A binder at this site had to solve two chemical problems at once: satisfying the backbone hydrogen-bonding groups along the edge of a β-strand, and covering the nonpolar face of a neighboring helix, with charged side chains bordering both. The target was an N-acetyltransferase domain-containing protein from Micrococcales. All structures and outcomes here were computed, and none was measured in a laboratory.

Target sequence: MIEREDQLIGDVMLRIEDGWAQAEVAEQGRGVQAELGWTLDPAHQGRGYATEALRAVIGACFTQLGLRRVHAGCFAANEPSWRVMERLGMRREEHSRKTGLHRSGEWMDGMNYGLLAEEWRG

Starting binder, 65 residues: MTITIRPHTMPLPDGDLPVEIMSFQFDDGRLHRVLVLPPGASRRDQRRFYRAWRRDRREFRRLLR

Here is the predicted structure of the unmutated complex.
């Protein structure tokens, strides 16, 4: 997918976070990780775009921002979303039971994936 | 690939939210822009960020132009 300067490039967001740290080393834990979020836009070519954009974002998180870890979550039923995370080499860290209320009114399972800087291959 | 980060203000109905825009310029001419909530944001601002990002894609797209 090719995007020009005058087009919206991505429905990707980052939330830079502190890591969990003991008080004695709290400063070392500031701003060391990020939560990723994205949406797929059917009008804008779907999953190929999301994977390409996320790969660039993850690479920047590790090489430009020096983060140690990134993570992301989705409903377990959202197979397209967690397949993107698996294609990016992220590891499933959590499958939670009925923790998310879906718009249908049903409580559904969640997935959370993580990736460490030392696991990133580019 | 060249990466730049610029501060921006997201105008929301319940007040402005300071954010950053990270721009990825690829060698082949492609450009990606990403909305970033930097560290230190309050729990309220974190919720406002996530909600705005999920609900108002038109507003998100306007910030990235």
């Amino acid at each position: 997918m090719i995007e020009r300067e005058d087009q919206l490039i991505g429905d990707v967001m980052l939330r830079i976070e502190d890591g969990w740290a003991q008080a004695e080393v709290a400063e070392q834990g500031r701003g060391v990780q990020a939560e990723l979020g994205w949406t797929l836009d059917p009008a804008h070519q779907g999953r190929g775009y999301a994977t390409e954009a996320l790969r660039a974002v993850i690479g920047a998180c590790f090489t430009q921002l020096g983060l140690r870890r990134v993570h992301a979550g989705c409903f377990a039923a959202n197979e397209p979303s967690w397949r993107v995370m698996e294609r990016l080499g992220m590891r499933r860290e959590e499958h939670s039971r009925k923790t998310g209320l879906h718009r249908s009114g049903e409580w559904m399972d969640g997935m959370n994936y993580g990736l460490l800087a030392e696991e990133w291959r580019g | 690939m060249t990466i730049t980060i610029r501060p921006h203000t997201m105008p929301l109905p319940d007040g402005d939210l300071p954010v950053e825009i990270m721009s990825f310029q690829f060698d082949d001419g492609r450009l990606h822009r990403v909305l970033v909530l930097p560290p230190g944001a309050s729990r309220r601002d974190q919720r406002r960020f996530y909600r705005a990002w999920r609900r108002d894609r038109r507003e998100f797209r306007r910030l990235l132009r």

In the starting model, the binder's third strand paired with the target strand at Leu14 and Ile16. Its first two strands lay against the target helix around Ala56, Val57 and Ala60, while its helices reached target Asp11, Met13 and Arg15. Mutations were made on the best design so far, which I call the template.

Our calculations indicated that F24L+H32V favored complex formation. On the binder's second strand, Leu24 retained phenylalanine's contacts with target Ala56 and Val57 but gave up Ala60, which binder Met22 picked up as the pose shifted. On the third strand, Val32 lay against target Ile9, as histidine had. A nonpolar, strand-favoring valine plausibly suited that spot, although the two mutations could not be judged separately. This design became the template.

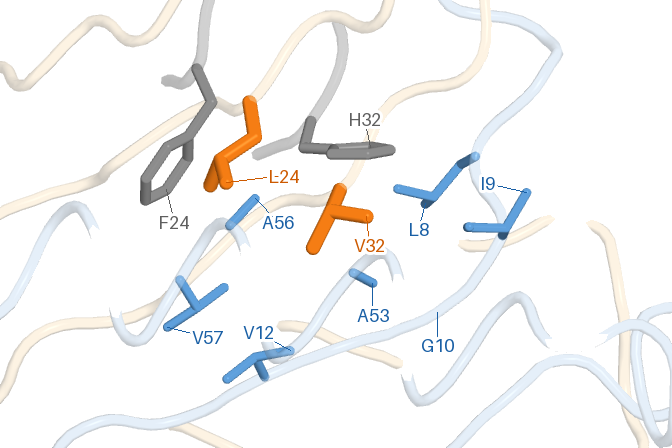
H32V and F24L near target Ile9, Ala56 and Val57, with old side chains gray, new ones orange and target residues blue. The close-ups each come from a single predicted structure, whose polar contacts are dashed; the description keeps to bonds found in a majority of the models.

Predicted engagement of the target by the V36P+L63R variant waned. Binder Val36, on the pairing strand, had packed against target Leu14 and Ile16; proline only grazed Leu14, and the pose moved. Position 63, in the second helix, made no lasting contact before or after. Proline, which lacks an amide hydrogen and distorts strands, was the likelier culprit.

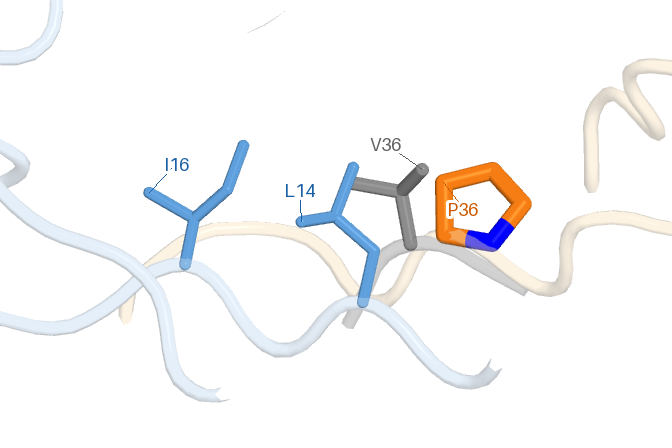
V36P beside target Leu14 and Ile16.

With R33Y+L35N, predicted binding held about steady. Binder Arg33 had formed a salt bridge with target Glu5, touched Leu8 and hydrogen-bonded to the Val12 backbone; in a shifted pose, tyrosine packed and paired with target Met1 instead. Binder Asn35 preserved leucine's backbone bonds to target Val12 and Leu14, which need no particular side chain. The template was kept.

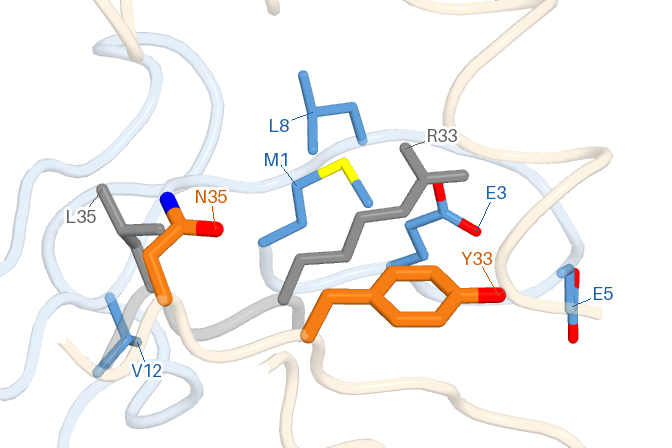
R33Y and L35N with target Met1, Glu5, Leu8 and Val12.

For the M22I+G29T+V32I+R57S design, we expected weaker binding than the template's. Binder Ile22 traded target Ala60 for Leu65, Thr29 gained a backbone bond to target Gln7, and Ile32 added target Ala53 to its Ile9 contact. In the second helix, Ser57 lost arginine's packing on target Leu8 and salt bridge to Asp11. With gains and losses so mixed, no single mutation could be blamed.

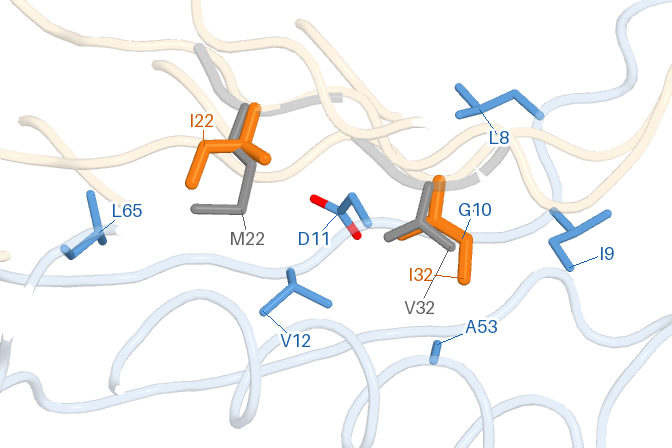
V32I and M22I with target Ile9, Ala53 and Leu65.

L37I+P38L was evaluated next and was predicted to bind about as strongly as the template, which stayed in place. At the end of the pairing strand, binder Ile37 reproduced leucine's packing on target Met13 and Arg15 and its backbone bonds to Leu14 and Ile16. In the following loop, Leu38 merely brushed target Ile16, as proline had. The pose shifted, but local contacts were conserved.

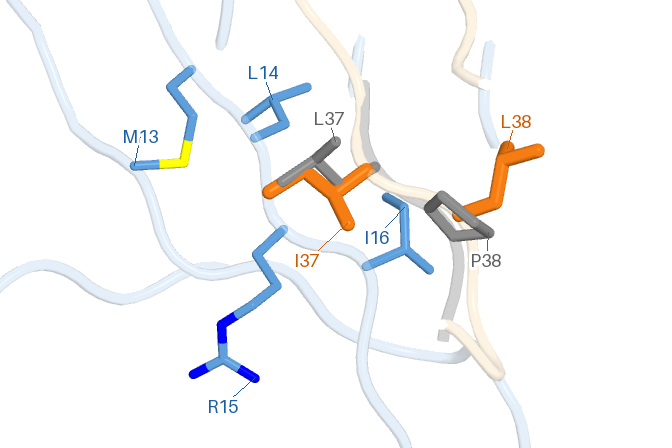
L37I and P38L along target Met13, Leu14, Arg15 and Ile16.

The calculations indicated that L24Q+L63F disfavored complex formation. No reliable arrangement of the complex emerged, so new contacts could not be read. Binder Leu24 had covered target Ala56 and Val57, whereas position 63 had been free of the target. I suspected the cost of placing a polar amide against that nonpolar patch.

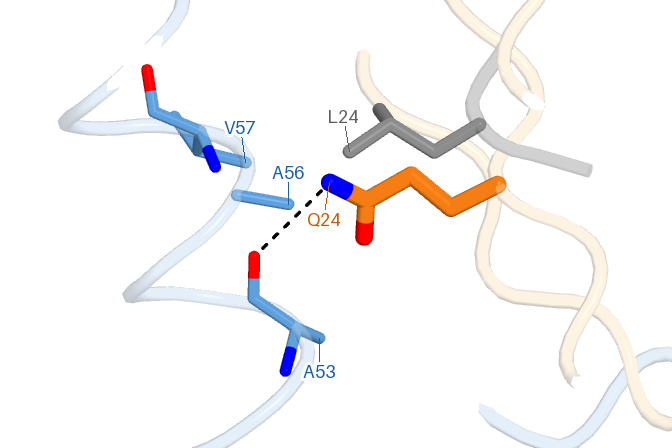
The L24Q site with target Ala53, Ala56 and Val57.

Modelled engagement by the V34I variant weakened. In the middle of the pairing strand, isoleucine kept valine's contacts with target Val12 and Leu14 and also reached Val57. Elsewhere, binder Arg43 and Arg57 lost their salt bridges to target Glu35 and Asp11, while Arg33 gained one to Glu3. The extra methylene may have crowded a snug site between the target's strand and helix.

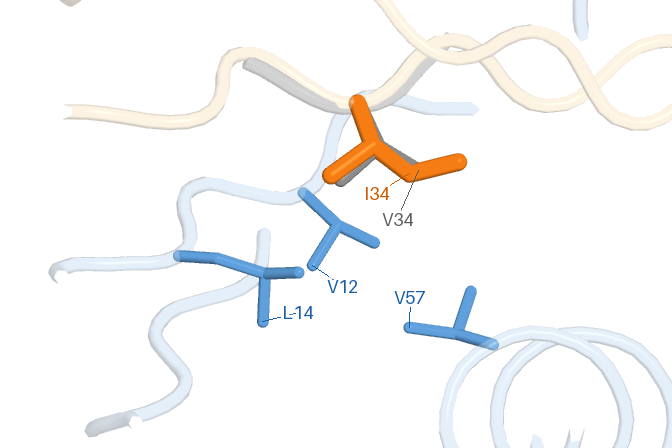
V34I among target Val12, Leu14 and Val57.

With R57E+L64A, computed binding was essentially unchanged, and so the template remained. Binder Glu57 still touched target Leu8 but lost arginine's salt bridge to Asp11; position 64, in the same helix, had no persistent contact either way. Tolerance of a charge reversal suggested that this salt bridge contributed little, as is common for exposed ion pairs.

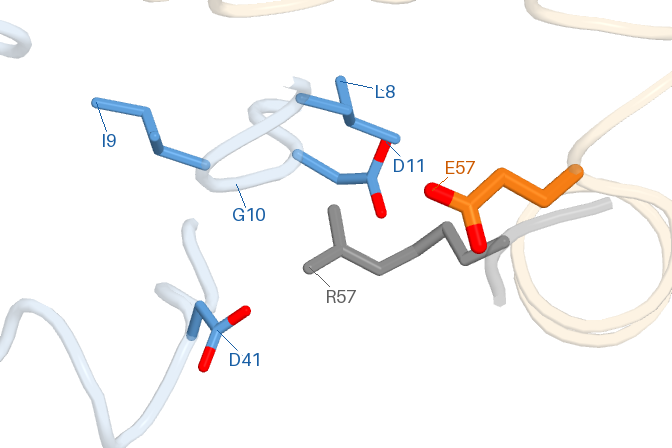
R57E near target Leu8 and Asp11.

For M22V+V34F+L37Q+R57A, we expected far weaker binding than the template's. The model found no convincing way to dock it. The replaced binder residues had been spread across the interface: Met22 on target Ala60, Val34 on Val12 and Leu14, Leu37 on Met13 and Arg15, and Arg57 on Leu8 and Asp11. Bulk at 34 and polarity at 37 were both plausible causes, but neither was isolated here.

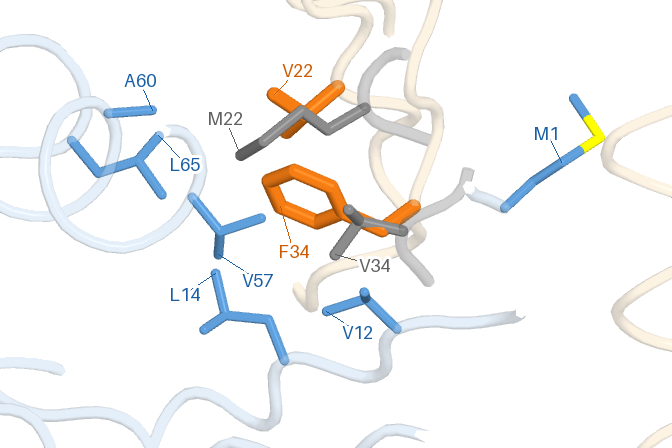
The V34F and M22V sites with target Val12, Leu14, Val57 and Ala60.

On evaluation, V36A+L37K was predicted to bind far more weakly than the template. It too lacked a dependable pose. Alanine removed most of the side chain that had covered target Leu14 and Ile16, while lysine put a positive charge where leucine had rested on target Met13 and Arg15. Lost packing and charge repulsion may together have undone the strand pairing.

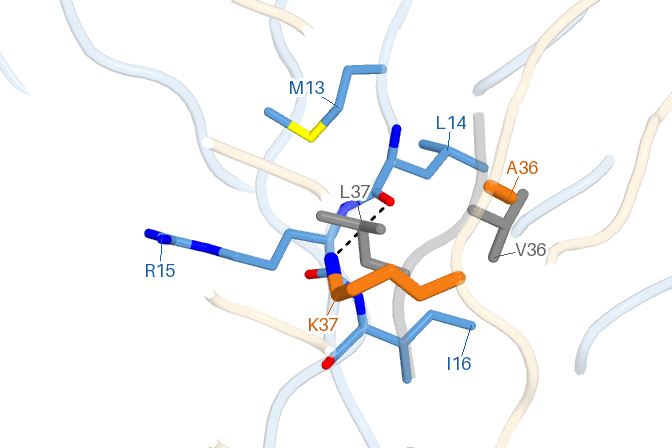
The L37K and V36A sites with target Met13, Leu14, Arg15 and Ile16.

Our calculations indicated that E20Q+R30T promoted complex formation. Binder position 20, on the second strand, only skimmed target Leu65 in either form. Thr30 surrendered arginine's packing on target Ile9 and Tyr49 and its salt bridge to Glu52, lightly touching Glu3 and Arg4 instead. The pose shifted, with binder Leu31 now pairing with target Glu3 rather than Gln7 and Ile9. These contacts did not readily explain the gain, though removing an acid opposite an acid-rich target may have helped. This became the template.

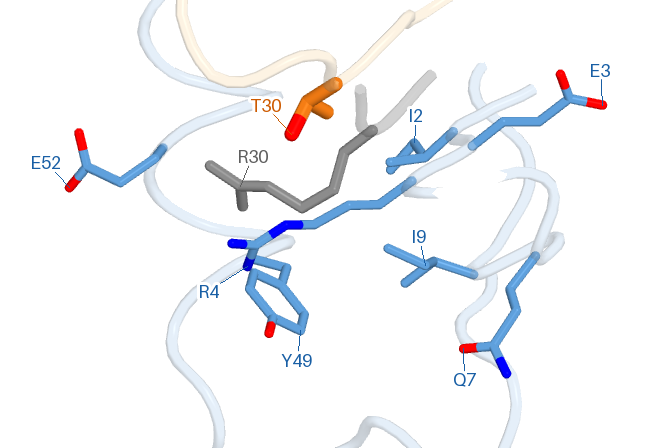
R30T with target Glu3, Arg4, Ile9, Tyr49 and Glu52.

Predicted engagement by the F26I+V32W+V34M+P39Y variant declined. The binder adopted a different pose. Trp32 left valine's partners, target Ile2 and Ala53, for Leu14, Ile16 and Leu65, while Met34 paired with the target Val12 backbone and reached Ala60 and Leu65. Binder positions 26 and 39 lost their hold on target Ala56 and Ile16, respectively. The larger strand side chains probably could not fit the earlier arrangement.

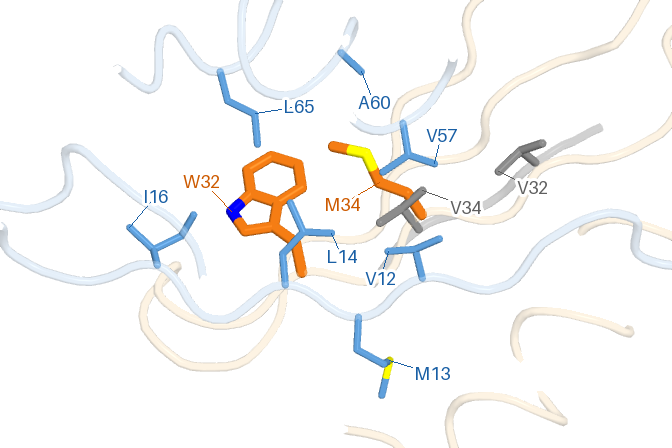
V34M and V32W with target Val12, Leu14, Ile16, Ala60 and Leu65.

With I3L+L37I, predicted binding weakened. On the binder's first strand, Leu3 kept target Ala60 but lost Gln64. Ile37 retained its backbone bonds and target Met13 but lost Arg15, and the pose shift also separated binder Leu24 from target Val57. Because L37I had been tolerated earlier, I leaned toward I3L as the cause, although the template and accompanying mutation both differed.

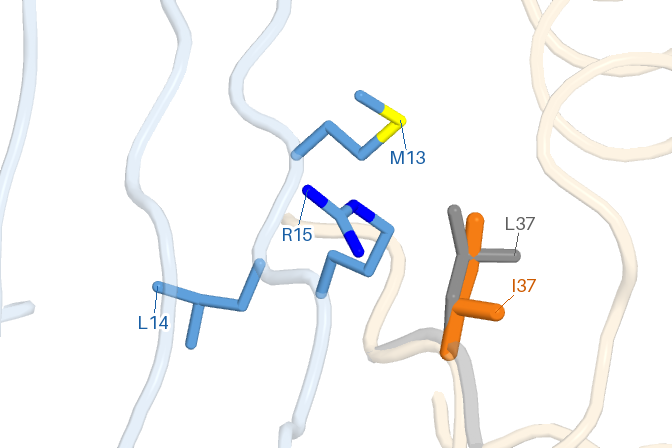
L37I beside target Met13, Leu14 and Arg15.

For L31F+Q46N, we expected binding to fall below the template's. Binder Phe31 exchanged leucine's backbone bond to target Glu3 for bonds to Gln7 and Ile9, and packed along the target's N-terminal segment. In the first helix, the shorter Asn46 touched target Arg15 but lost glutamine's hydrogen bond to it. As the pose moved, binder Ile3 and Ile5 left the target helix, so the local gains apparently came at a greater cost elsewhere.

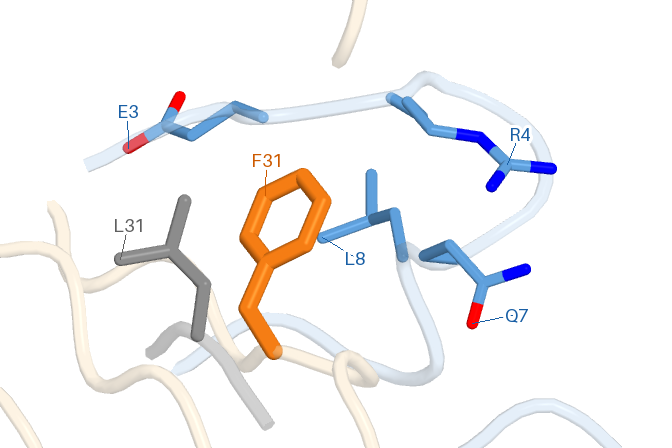
L31F with target Glu3, Arg4, Gln7 and Leu8.

Next evaluated was T30R+V36I+P39A+F49A, which was predicted to bind more strongly than the template. In a shifted pose, the restored binder Arg30 recovered target Ile9, Tyr49 and the Glu52 salt bridge. Ile36 extended valine's packing on target Leu14 and Ile16 to Leu65. Ala39 touched target Ile16 as proline had, and position 49 remained without steady contact. Fuller packing at 36 was an attractive explanation, but an unisolated one, and position 30 had now changed in both directions in favored designs. All four mutations entered the template.

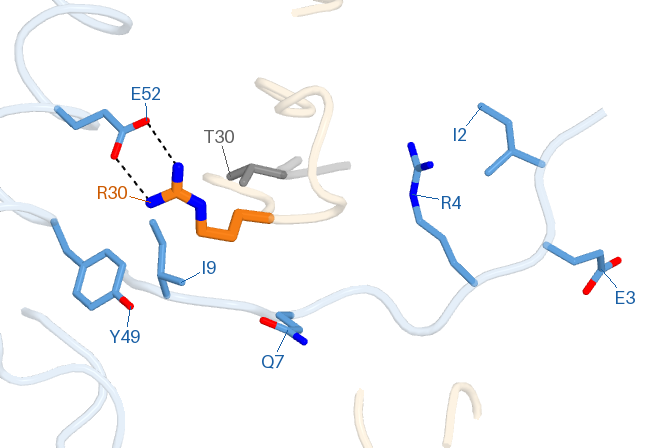
T30R with target Ile9, Tyr49 and Glu52.

The calculations indicated that W53F favored complex formation. In the binder's first helix, phenylalanine packed on target Asp11 just as tryptophan had. Elsewhere, binder Arg33 gained a backbone bond to target Gly10 and Arg43 a salt bridge to Glu35, while Ile3 and Ile5 lost contacts with the target helix. The smaller ring may have let the binder settle better along the target strand. This design became the template.

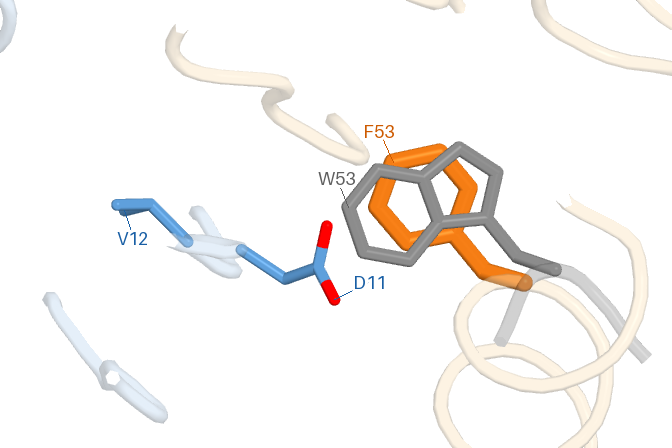
W53F beside target Asp11 and Val12.

Modelled engagement by the V34F variant fell sharply. Phenylalanine touched target Val12 and Val57 but lost valine's contact with Leu14. Its neighbors suffered too: binder Val32 lost target Ala53, Arg33 its bond to Gly10, and Ile36 its contact with Leu65. The ring probably wedged the surfaces apart, consistent with the milder penalty for isoleucine here.

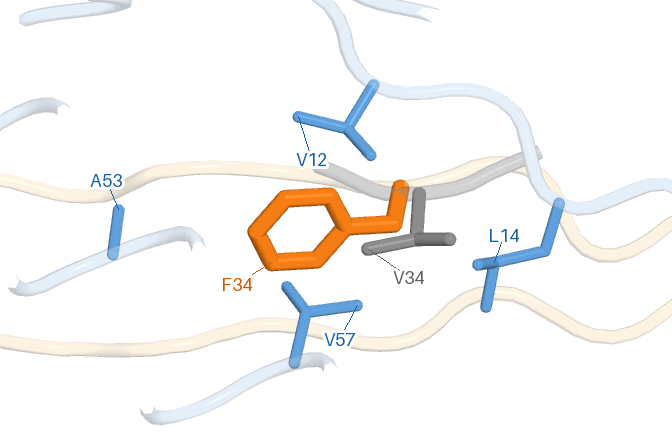
V34F among target Val12, Leu14, Ala53 and Val57.

With R43Y, predicted binding stayed about level, leaving the template unchanged. Binder Arg43, in the first helix, had formed a salt bridge with target Glu35 while lying against the like-charged Arg15; tyrosine held on to neither. The lost attraction and relieved repulsion may have roughly cancelled.

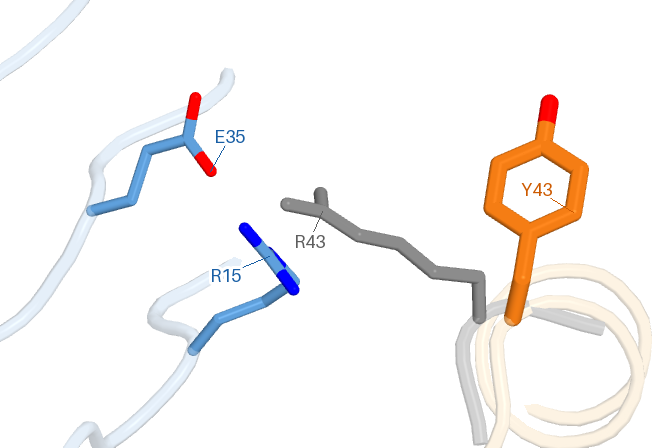
R43Y near target Arg15 and Glu35.

The best design overall was the W53F template, predicted to bind far better than the start, with a confidently modelled interface. It carried E20Q+F24L+H32V+V36I+P39A+F49A+W53F, with position 30 back at arginine.

Final binder: MTITIRPHTMPLPDGDLPVQIMSLQFDDGRLVRVLILPAGASRRDQRRAYRAFRRDRREFRRLLR

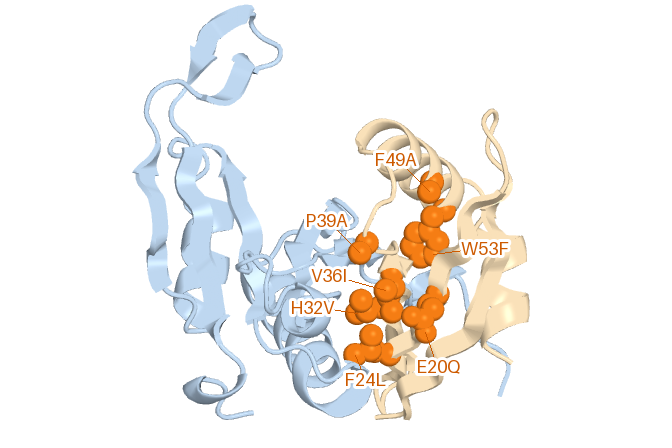
The final complex, with the target pale blue, the binder pale orange and side chains differing from the start as orange spheres.

For this target, the predictions favored a binder strand, residues 31 to 37, paired by its backbone along target Gln7 to Ile16, with nonpolar side chains sized to fit. Binder position 34 gave the clearest lesson: valine suited the space among target Val12, Leu14 and Val57, and every larger residue tried appeared in a poorer design. Evidence from combined mutations favored valine at 32, isoleucine or valine at 36, and an aliphatic residue, preferably leucine, at 37. Leu24 covered target Ala56 and Val57, supported along that helix by binder Ile3 and Met22, and phenylalanine was preferred to tryptophan at 53.

The predictions argued against bulk at 34 and, less directly, against proline or alanine at 36, glutamine at 24, and lysine or glutamine at 37. The peripheral salt bridges from binder positions 43 and 57 appeared dispensable, and the preference at 30 remained unresolved. What the models favored most was uninterrupted strand pairing over a closely fitted hydrophobic core.